# Changing a nanobody's contacts with a Spirosoma lipocalin

The target is a lipocalin family protein from Spirosoma.

Target sequence: MKNLLLSVALLLTLVVGCHSDDSIGPASLLYKRWHVFQTRGVNDSTWAVYDADAYYDTEYRPDGTLIYRRNGILTSVPCCSSSRFERNGVIIQYIDFLSGCPYTKCGANSPATITILSTNLLELQIGNQLTQYTPAQ

Starting nanobody: QVQLQESGGGLVQSGGSLRLSCAASRNILIFSTLGWYRQAPGNQRELVASISSDGIIFYVDSVKGRFTISRDIAENTVYLQMNSLNPEDTAVYYCKGQLTGSGFSLDYWGKGTQVTVSS

Structure prediction before any mutation:
Amino acid sequence: MKNLLLSVALLLTLVVGCHSDDSIGPASLLYKRWHVFQTRGVNDSTWAVYDADAYYDTEYRPDGTLIYRRNGILTSVPCCSSSRFERNGVIIQYIDFLSGCPYTKCGANSPATITILSTNLLELQIGNQLTQYTPAQ
Amino acid sequence: QVQLQESGGGLVQSGGSLRLSCAASRNILIFSTLGWYRQAPGNQRELVASISSDGIIFYVDSVKGRFTISRDIAENTVYLQMNSLNPEDTAVYYCKGQLTGSGFSLDYWGKGTQVTVSS
């Protein structure tokens, strides 16, 4: 009996690679405040909602600056996070990664792929993980 | 709904030991960093010890050699073993998980557990 799960995983990989045209709106849609909402693995069937201690959003500014807010109030750049970004097509590179934080060793700073960009939804992929964002108020 | 819940605090004499536990409602590997913080009356909350998702451990100088952070991934629990306690260690101890991703960072805090070290 051939591994049906392996065949489905290969098909999902191909579908992910082909979904960009209809799901990706104009680049200017990125330039707003985005509230992180939920995440899943590409092979998972259910989303895990982020239930954080506050309402967090990240603003992508047209000049390449990232702005972080907690409950609508500006914060410093968090540890293991970037203060800037560059966008090349569907790829977002995170720049000026804050990694020299006291008492913390960060993981890798990896680029993200935009898989959905619409008026009301941003979806980013790093590796096999998808994260969805809604516009912040 | 990620929740962190501390236990193991209490009253102990100087030179004694306590073990704090932080139980997570989800797999603790989702956090880029897990750590213990403490806040004494009149002070700001300060980091005590941390462990990254890939197992890198850090201690502040005042606890190095006395405190040990560890985790049990299967039980979704992080521990702080506190030995050779002194009155300056008296504080509320908080568990914190930091969850970072592409263009976001979230903090999750426990409610805290009181540690009181008598002379």
């Amino acid at each position: 009996m051939k591994n049906l799960l392996l065949s489905v995983a290969l098909l999902l990989t191909l579908v992910v690679g082909c979904h960009s045209d209809d799901s990706i709106g104009p680049a200017s849609l990125l330039y707003k405040r985005w509230h992180v909402f939920q995440t899943r693995g590409v092979n998972d069937s259910t989303w895990a909602v982020y239930d954080a201690d506050a309402y967090y959003d990240t603003e992508y500014r047209p000049d390449g600056t990232l702005i972080y807010r907690r409950n609508g109030i500006l914060t410093s750049v968090p540890c293991c996070s970037s203060s800037r970004f560059e966008r090349n097509g569907v790829i977002i590179q995170y720049i000026d990664f804050l990694s020299g934080c006291p008492y913390t060793k960060c993981g890798a700073n990896s680029p993200a792929t935009i898989t959905i960009l619409s008026t009301n939804l941003l979806e980013l992929q790093i590796g096999n993980q998808l994260t969805q964002y809604t516009p912040a108020q | 709904q990620v929740q962190l819940q501390e236990s193991g605090g209490g009253l102990v004499q100087s030179g004694g030991s306590l073990r704090l536990s932080c139980a997570a409602s989800r797999n603790i590997l989702i956090f880029s960093t897990l750590g213990w913080y403490r806040q004494a009356p009149g002070n700001q909350r300060e980091l005590v010890a941390s462990i990254s998702s890939d197992g890198i451990i850090f201690y502040v100088d005042s606890v190095k050699g006395r405190f040990t952070i560890s985790r049990d991934i299967a039980e979704n629990t992080v521990y702080l073993q506190m030995n050779s306690l002194n009155p300056e260690d008296t504080a509320v101890y908080y568990c914190k998980g930091q969850l970072t991703g592409s263009g976001f960072s979230l903090d999750y805090w426990g409610k805290g557990t009181q540690v009181t070290v008598s002379s």

All structures and binding outcomes here are computed predictions, and none has been measured in an experiment.

## CDR3 against the target's strands and loops

The starting nanobody, numbered sequentially along its chain, is the current lead. The first mutant changes glutamine 98 to valine, glycine 103 to tyrosine and aspartate 107 to isoleucine, all in CDR3. Gln98 hydrogen-bonds to the backbone of target Cys79, the Gly103 backbone bonds to target Thr58, and Asp107 grazes target Ala52, Asp53 and Tyr56. Together the changes are expected to hurt. No reliable binding arrangement emerges, perhaps because a tyrosine ring cannot fit where glycine brings the backbone close to a target strand.

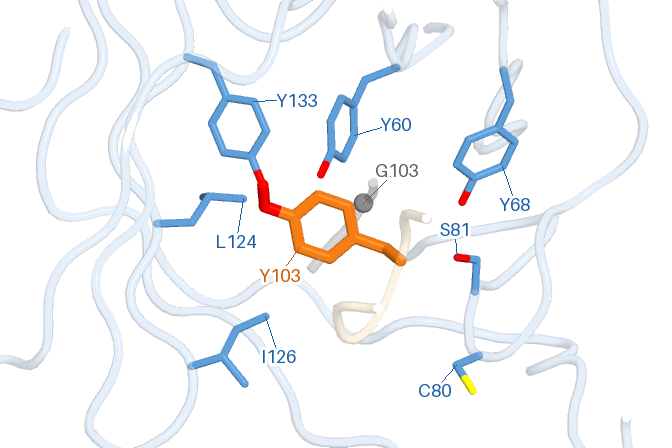
Glycine 103 to tyrosine, with the old residue in gray, the new side chain in orange and target residues, including Tyr60, Tyr68 and Tyr133, in blue. Dashes in these pictures mark polar contacts in a single prediction; only those that persist from model to model count as bonds in the text.

Also in CDR3, threonine 100 to arginine is paired with serine 105 to asparagine. Thr100 lightly touches target Cys79, Cys80 and Ser81, while Ser105 rests on target Pro78. This mutant is a poorer predicted binder, and its placement is uncertain. Both new side chains are larger and may crowd that target loop.

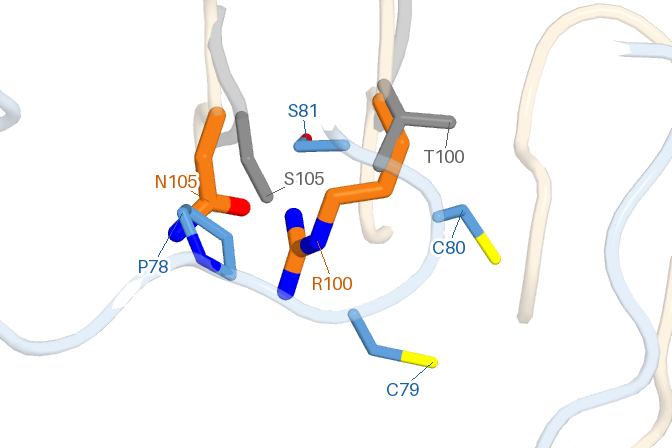
Serine 105 to asparagine and threonine 100 to arginine, beside target Pro78 to Ser81.

The next mutant combines serine 50 to histidine in CDR2 with phenylalanine 104 to leucine in CDR3. Ser50 hydrogen-bonds to the backbone of target Tyr103, and Phe104 sits among target Val36, Tyr50, Thr131 and Tyr133. The pair is predicted to be tolerated, with no clear gain, and is not carried forward.

His50 keeps the hydrogen bond. Leu104 retains only Val36 as a packing partner, but its backbone bonds to target Ser81. Binder Thr100 and Gly101 gain bonds to the backbone of target Cys79 and Cys80, and Ser105 meets target Tyr68. Meanwhile, framework Gln1 leaves target Asp51, and framework Leu47 and Val60 leave target Tyr103. The gains plausibly offset the losses.

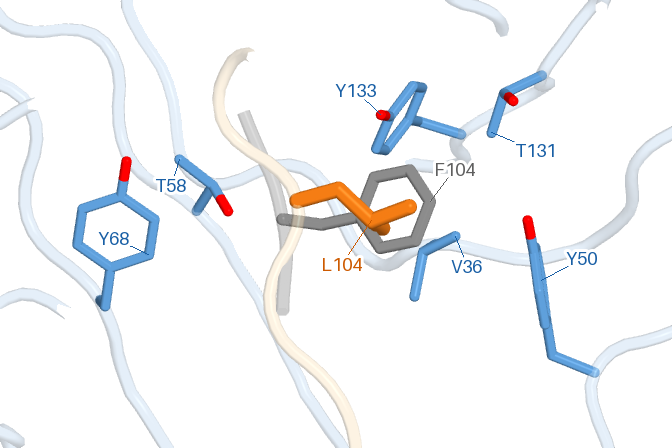
Phenylalanine 104 to leucine, among target Val36, Tyr50, Thr131 and Tyr133.

Further along CDR3, leucine 106 to threonine comes with tyrosine 108 to aspartate. Leu106 nestles against target Val36, Tyr50, Ala52 and Tyr56, and Tyr108 lies against target Asp51 and Ala52. The result is expected to be a weaker binder, with no dependable fit. Threonine probably covers the hydrophobic patch less well, and the new aspartate may be repelled by target Asp51 and Asp53.

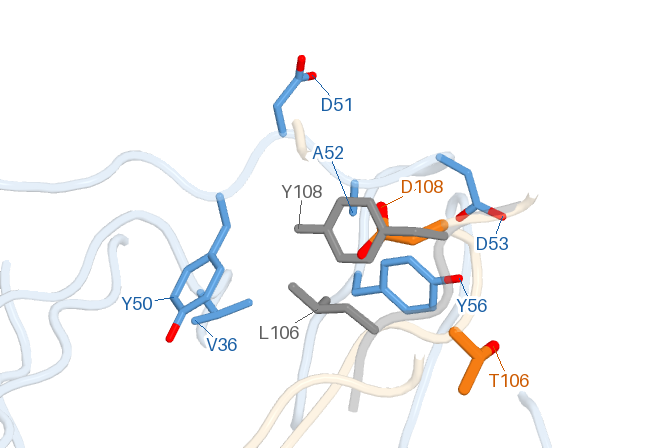
Leucine 106 to threonine and tyrosine 108 to aspartate, laid onto the earlier design's pose near target Val36, Tyr50, Asp51 and Tyr56.

Another CDR3 mutant changes glycine 103 to glutamine, phenylalanine 104 to leucine and aspartate 107 to arginine. In the current lead, these residues respectively bond to target Thr58, fill the patch around target Val36 and skim target Ala52, Asp53 and Tyr56. The combination is predicted to be damaging, and its contacts cannot be assigned. Since Leu104 is tolerated alongside His50, suspicion falls more on the loss of the glycine or the aspartate.

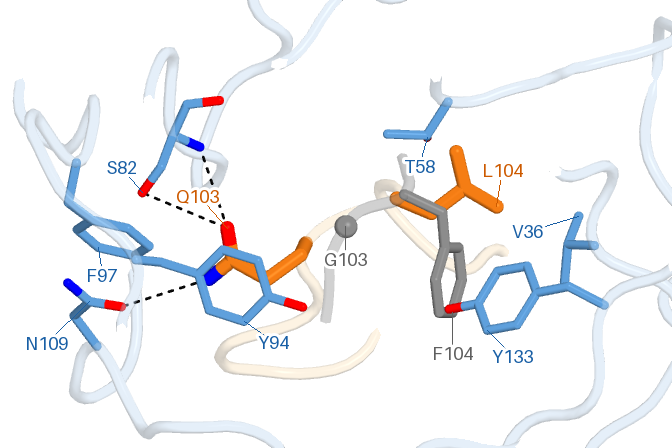
Glycine 103 to glutamine and phenylalanine 104 to leucine, with target Val36, Thr58, Tyr94 and Tyr133.

## CDR1 and CDR2 alongside CDR3

Serine 52 to glycine in CDR2 joins leucine 99 to glutamine and tyrosine 108 to phenylalanine in CDR3. Ser52 brushes target Lys105, Leu99 leans on target Tyr50, and Tyr108 contacts target Asp51 and Ala52. These changes are expected to hurt, and they leave the nanobody's position unresolved. A polar glutamine may be a poor substitute for leucine against an aromatic ring, though its effect is not isolated.

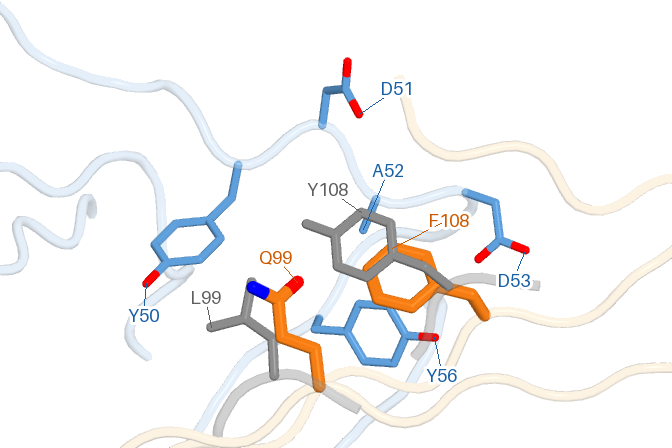
Tyrosine 108 to phenylalanine and leucine 99 to glutamine, near target Tyr50, Asp51 and Ala52.

Leucine 34 to methionine in CDR1 is tried with serine 105 to asparagine. Leu34 has no lasting contact with the target, whereas Ser105 touches target Pro78. A poorer predicted binder results, without a trustworthy arrangement. Both mutants carrying Asn105 fare worse, which suggests limited room beside the proline, although methionine could also disturb the nanobody's own packing.

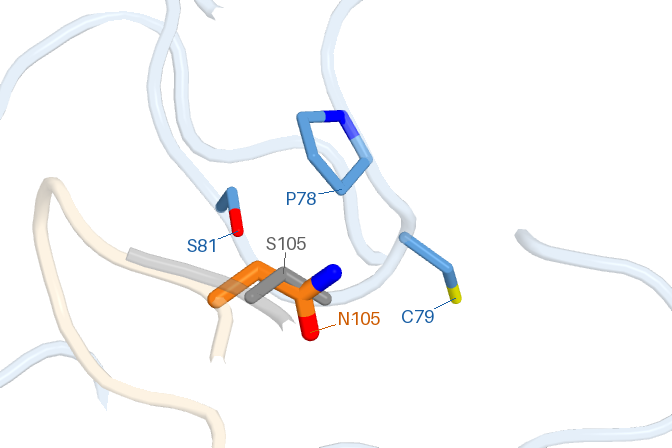
Serine 105 to asparagine, beside target Pro78, Cys79 and Ser81.

The next changes are phenylalanine 58 to serine in CDR2, with threonine 100 to leucine and phenylalanine 104 to isoleucine in CDR3. Phe58 lies against target Tyr103, Thr100 skims target Cys79 to Ser81, and Phe104 occupies the patch containing target Val36 and Tyr133. This mutant is expected to be a weaker binder. Its contacts are uncertain, but removing both aromatic rings plausibly costs packing at separate parts of the interface.

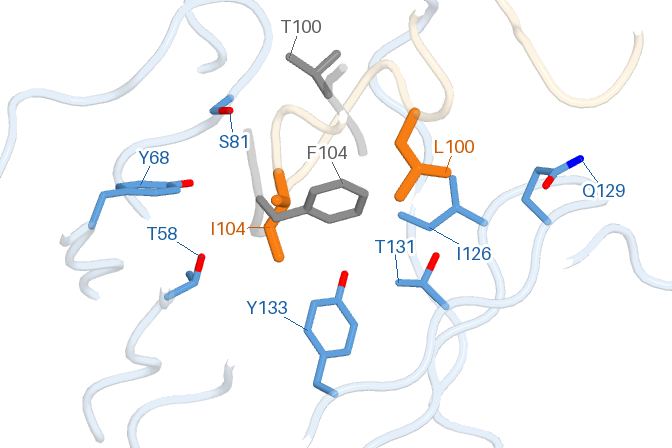
Phenylalanine 104 to isoleucine and threonine 100 to leucine, with target Tyr68, Ser81, Thr131 and Tyr133.

Phenylalanine 58 to valine and phenylalanine 104 to leucine replace the same rings, which face target Tyr103 and the target's Val36 patch. The pair is predicted to be damaging, and no convincing fit appears. Given the earlier tolerance of Leu104, the likelier cause is that valine cannot replace the ring contact with target Tyr103. The comparison is imperfect, because His50 may compensate in that earlier mutant.

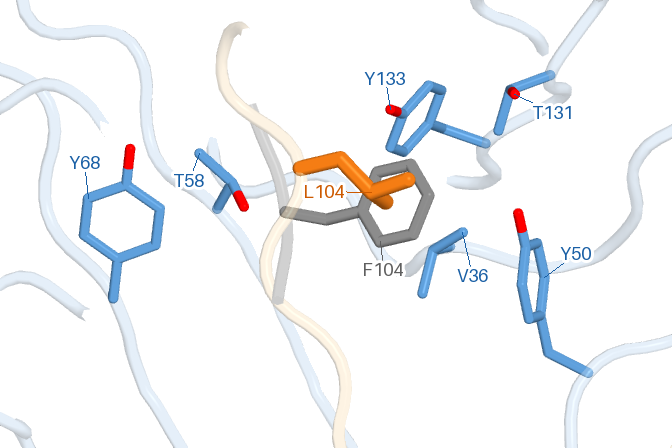
Phenylalanine 104 to leucine, with target Val36, Tyr50, Thr58 and Tyr133.

## Around the target's Cys79 to Ser82 loop

Within CDR3, serine 102 to threonine accompanies aspartate 107 to tyrosine. Ser102 contacts target Tyr94 and Ile126, and its backbone bonds to target Tyr133. Asp107 makes only glancing contact near target Asp53. The mutant is a poorer predicted binder, so the starting nanobody remains the current lead. No reliable placement is found, and the old contacts do not reveal which change is responsible.

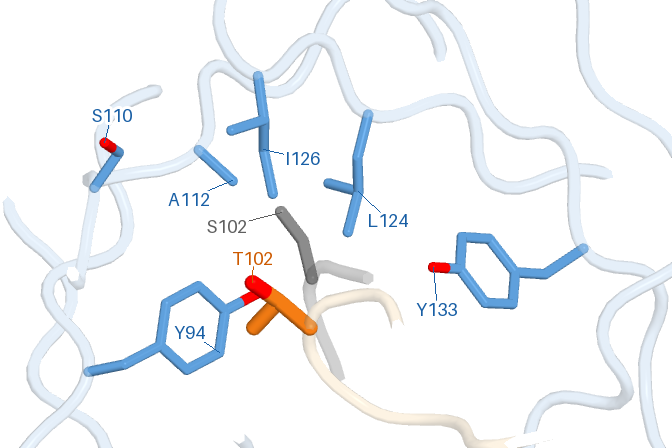
Serine 102 to threonine, near target Tyr94, Ile126 and Tyr133.

Threonine 100 to serine and glycine 101 to glutamate alter adjacent CDR3 positions. Thr100 only grazes target Cys79 to Ser81, and Gly101 has no consistent partner. The pair is expected to help, and this mutant becomes the current lead.

Ser100 hydrogen-bonds to the backbone of target Cys79 and rests against Cys80. The backbones of binder Glu101 and Phe104 bond to target Ser81, Ser102 bonds to target Asn109, and binder Asp54 replaces Ile56 against target Lys105. Binder Val60 loses its contact with target Tyr103, and Gln98 loses its bond to target Cys79. The smaller serine may let CDR3 approach more closely, while replacing glycine may steady its shape.

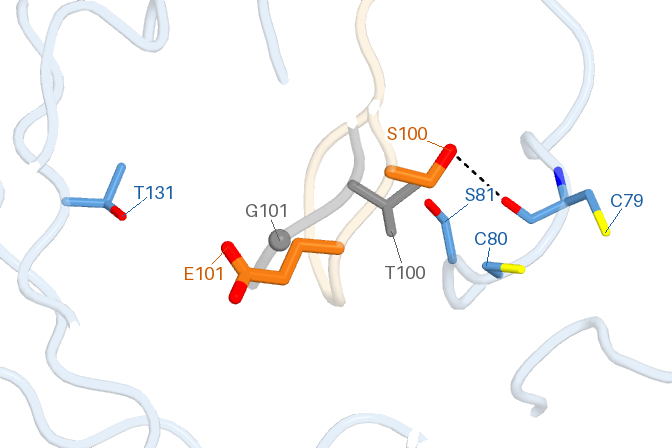
Threonine 100 to serine and glycine 101 to glutamate, beside target Cys79, Cys80 and Ser81.

On this background, serine 32 to asparagine in CDR1 joins glutamine 98 to valine and serine 102 to glutamate. Ser32 just reaches target Thr104, and Gln98 now only brushes target Cys79. Ser102 touches target Tyr94 and bonds to Asn109. This mutant is expected to be a stronger binder, and all three changes enter the current lead.

Asn32 hydrogen-bonds to the backbone of target Lys105. Glu102 bonds to target Ser82 and lies against Tyr94 and Phe97, while Val98 makes no steady contact. Longer reach may explain the gain: glutamate offers a carbon stretch for the rings and a polar tip for the serine. No single change can take the credit.

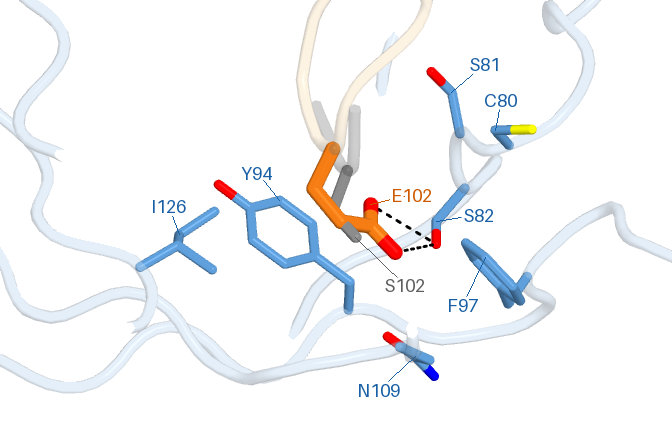
Serine 102 to glutamate, among target Ser82, Tyr94, Phe97 and Asn109.

Asparagine 32 to serine and glutamate 101 to glycine restore two starting residues. Asn32 bonds to the backbone of target Lys105, and the Glu101 backbone bonds to target Ser81. The reversal is predicted to be severely damaging, and the binding arrangement becomes uncertain. Serine may be too short for the CDR1 bond. Glycine can still form backbone bonds, so any cost at position 101 may come from added flexibility.

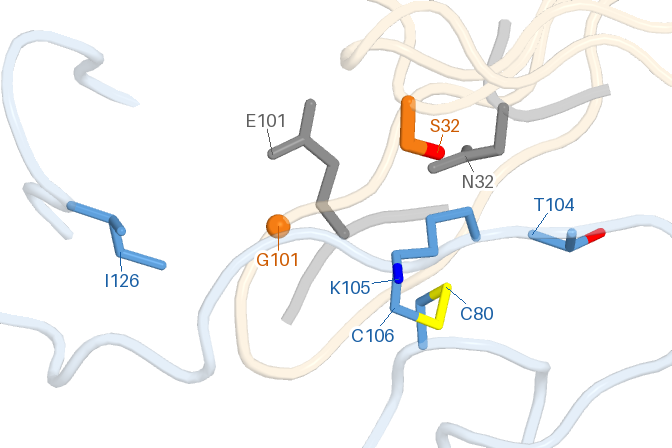
Asparagine 32 to serine and glutamate 101 to glycine, with target Cys80, Thr104 and Lys105.

Arginine 26 to lysine in CDR1 is combined with leucine 106 to alanine. Arg26 has only slight contact with target Ala48, while Leu106 fits against target Val36, Tyr50, Ala52 and Tyr56. This is a far poorer predicted binder, with no settled position. Because lysine preserves the charge at a marginal contact, lost hydrophobic bulk at position 106 is the more plausible cause.

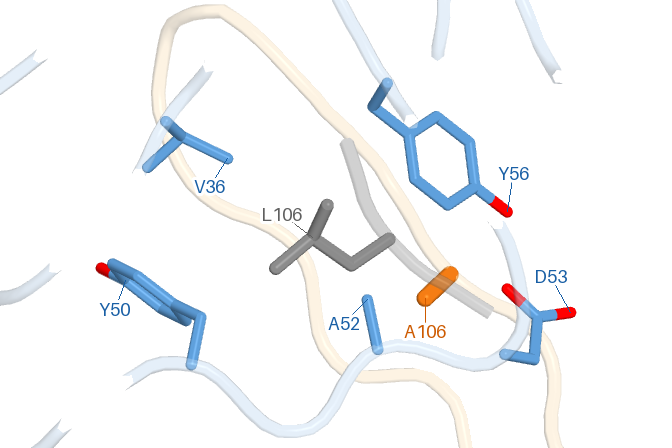
Leucine 106 to alanine, among target Val36, Tyr50, Ala52 and Tyr56.

Next come phenylalanine 58 to lysine and serine 100 to isoleucine. Phe58 rests on target Tyr103, and Ser100 bonds to the backbone of target Cys79. The changes are expected to hurt greatly, and the current lead stands. New contacts cannot be read reliably, but isoleucine has no hydroxyl and lysine has no ring, so both interactions probably suffer.

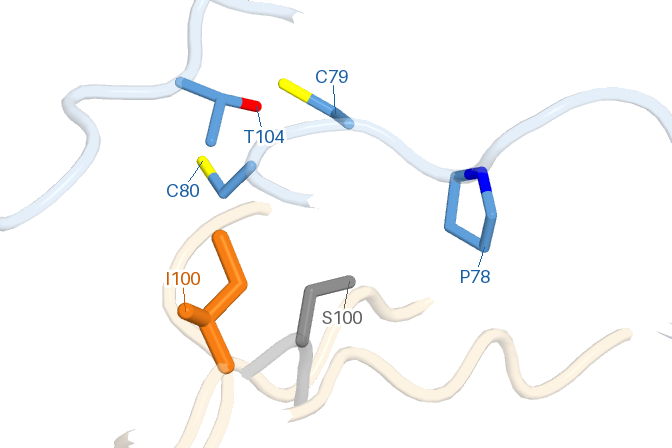
Serine 100 to isoleucine, beside target Pro78, Cys79 and Cys80.

## The flanks of CDR3 and the target's Tyr50 loop

Threonine 33 to valine in CDR1 is paired with tyrosine 108 to methionine in CDR3. Thr33 hydrogen-bonds to target Thr104 and the backbone of target Tyr103, and Tyr108 lies against target Asp51 and Ala52. The pair is predicted to be highly advantageous, and the mutant becomes the current lead.

Val33 only skims its former partners, and Met108 keeps just target Asp51. Binder Glu102 loses its side-chain bond to target Ser82, and Leu106 leaves target Val36. These losses do not explain the gain. However, framework Val2 now packs against target Ala48 and Tyr50 and pairs backbone to backbone with Val49. A slimmer, flexible methionine may make room for the nanobody's N-terminus, though neither change is tested alone.

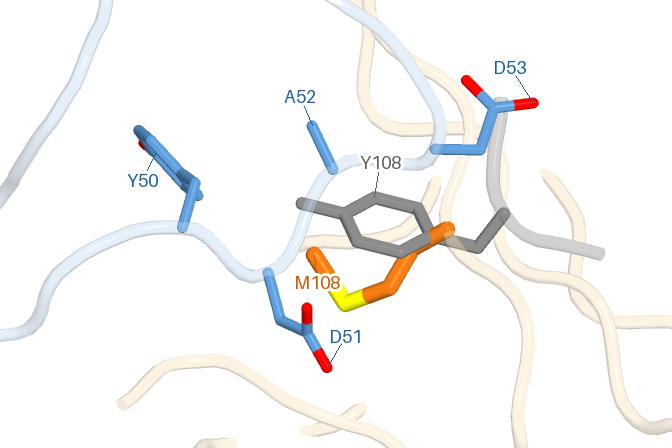
Tyrosine 108 to methionine, beside target Tyr50 to Asp53.

Leucine 99 to proline and glutamate 101 to threonine both fall in CDR3. Leu99 leans on target Tyr50, and the Glu101 backbone bonds to target Ser81. The mutant is expected to be a much weaker binder and is set aside. It has no dependable fit, possibly because proline and the branched threonine restrict the backbone on either side of Ser100.

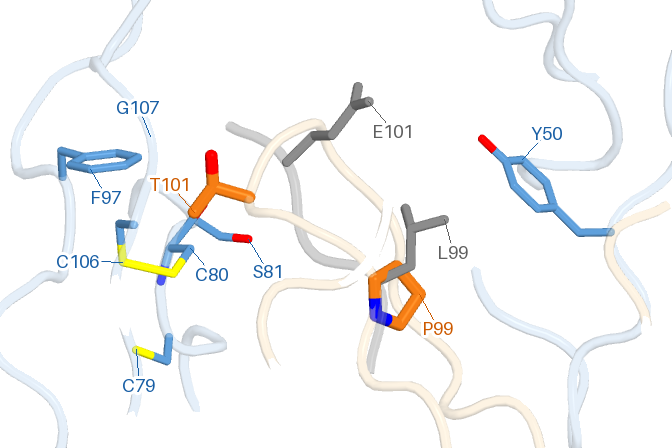
Glutamate 101 to threonine and leucine 99 to proline, laid onto the earlier design's pose near target Tyr50, Cys80 and Ser81.

## The whole interface

The best design is the mutant that adds Val33 and Met108 to the retained Asn32, Val98, Ser100, Glu101 and Glu102. It is a far better predicted binder than the start, and its interface is modelled with confidence.

Final nanobody: QVQLQESGGGLVQSGGSLRLSCAASRNILIFNVLGWYRQAPGNQRELVASISSDGIIFYVDSVKGRFTISRDIAENTVYLQMNSLNPEDTAVYYCKGVLSEEGFSLDMWGKGTQVTVSS

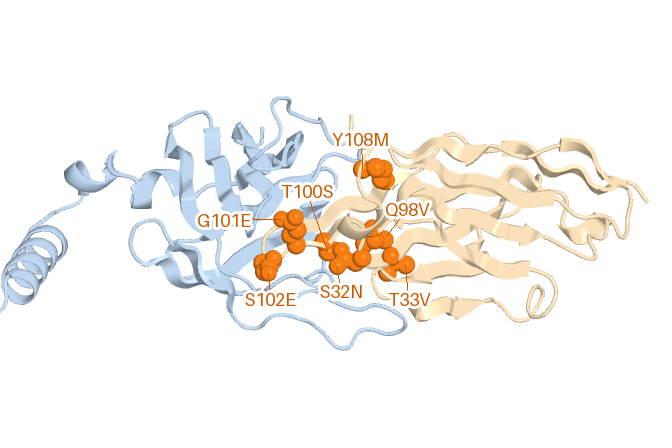
The whole final complex, with the target in pale blue, the binder in pale orange and side chains that differ from the start as orange spheres.

The predictions favor a binder whose CDR3 lies close enough to hydrogen-bond along target Cys79 to Ser82, largely through backbone atoms. That fit goes with a small hydroxyl side chain at binder position 100, glutamate rather than glycine or threonine at 101, and glutamate at 102 against target Tyr94 and Phe97. Small residues also appear to suit positions 103 and 105, with glycine beside target Thr58 and serine beside target Pro78.

Around these bonds, the predictions favor hydrophobic packing: binder Leu99 and Leu106 on target Tyr50, Phe104 on the target's Val36 patch, and Phe58 on target Tyr103. Leucine at 104 is tolerated in one combination only. Binder Asn32 ends up against target Cys80, and the Val33 and Met108 pair accompanies added framework contact along target Ala48 to Asp51. Binder Asp107 pairs its backbone with target Asp53 despite their like charges, and no mutant replacing it is predicted to help.

The predictions disfavor bulk at binder positions 100 and 103, asparagine at 105, glutamine or proline at 99, shortening Leu106 and removing the Phe58 ring. Because every mutant carries several changes, these preferences are inferred from combinations.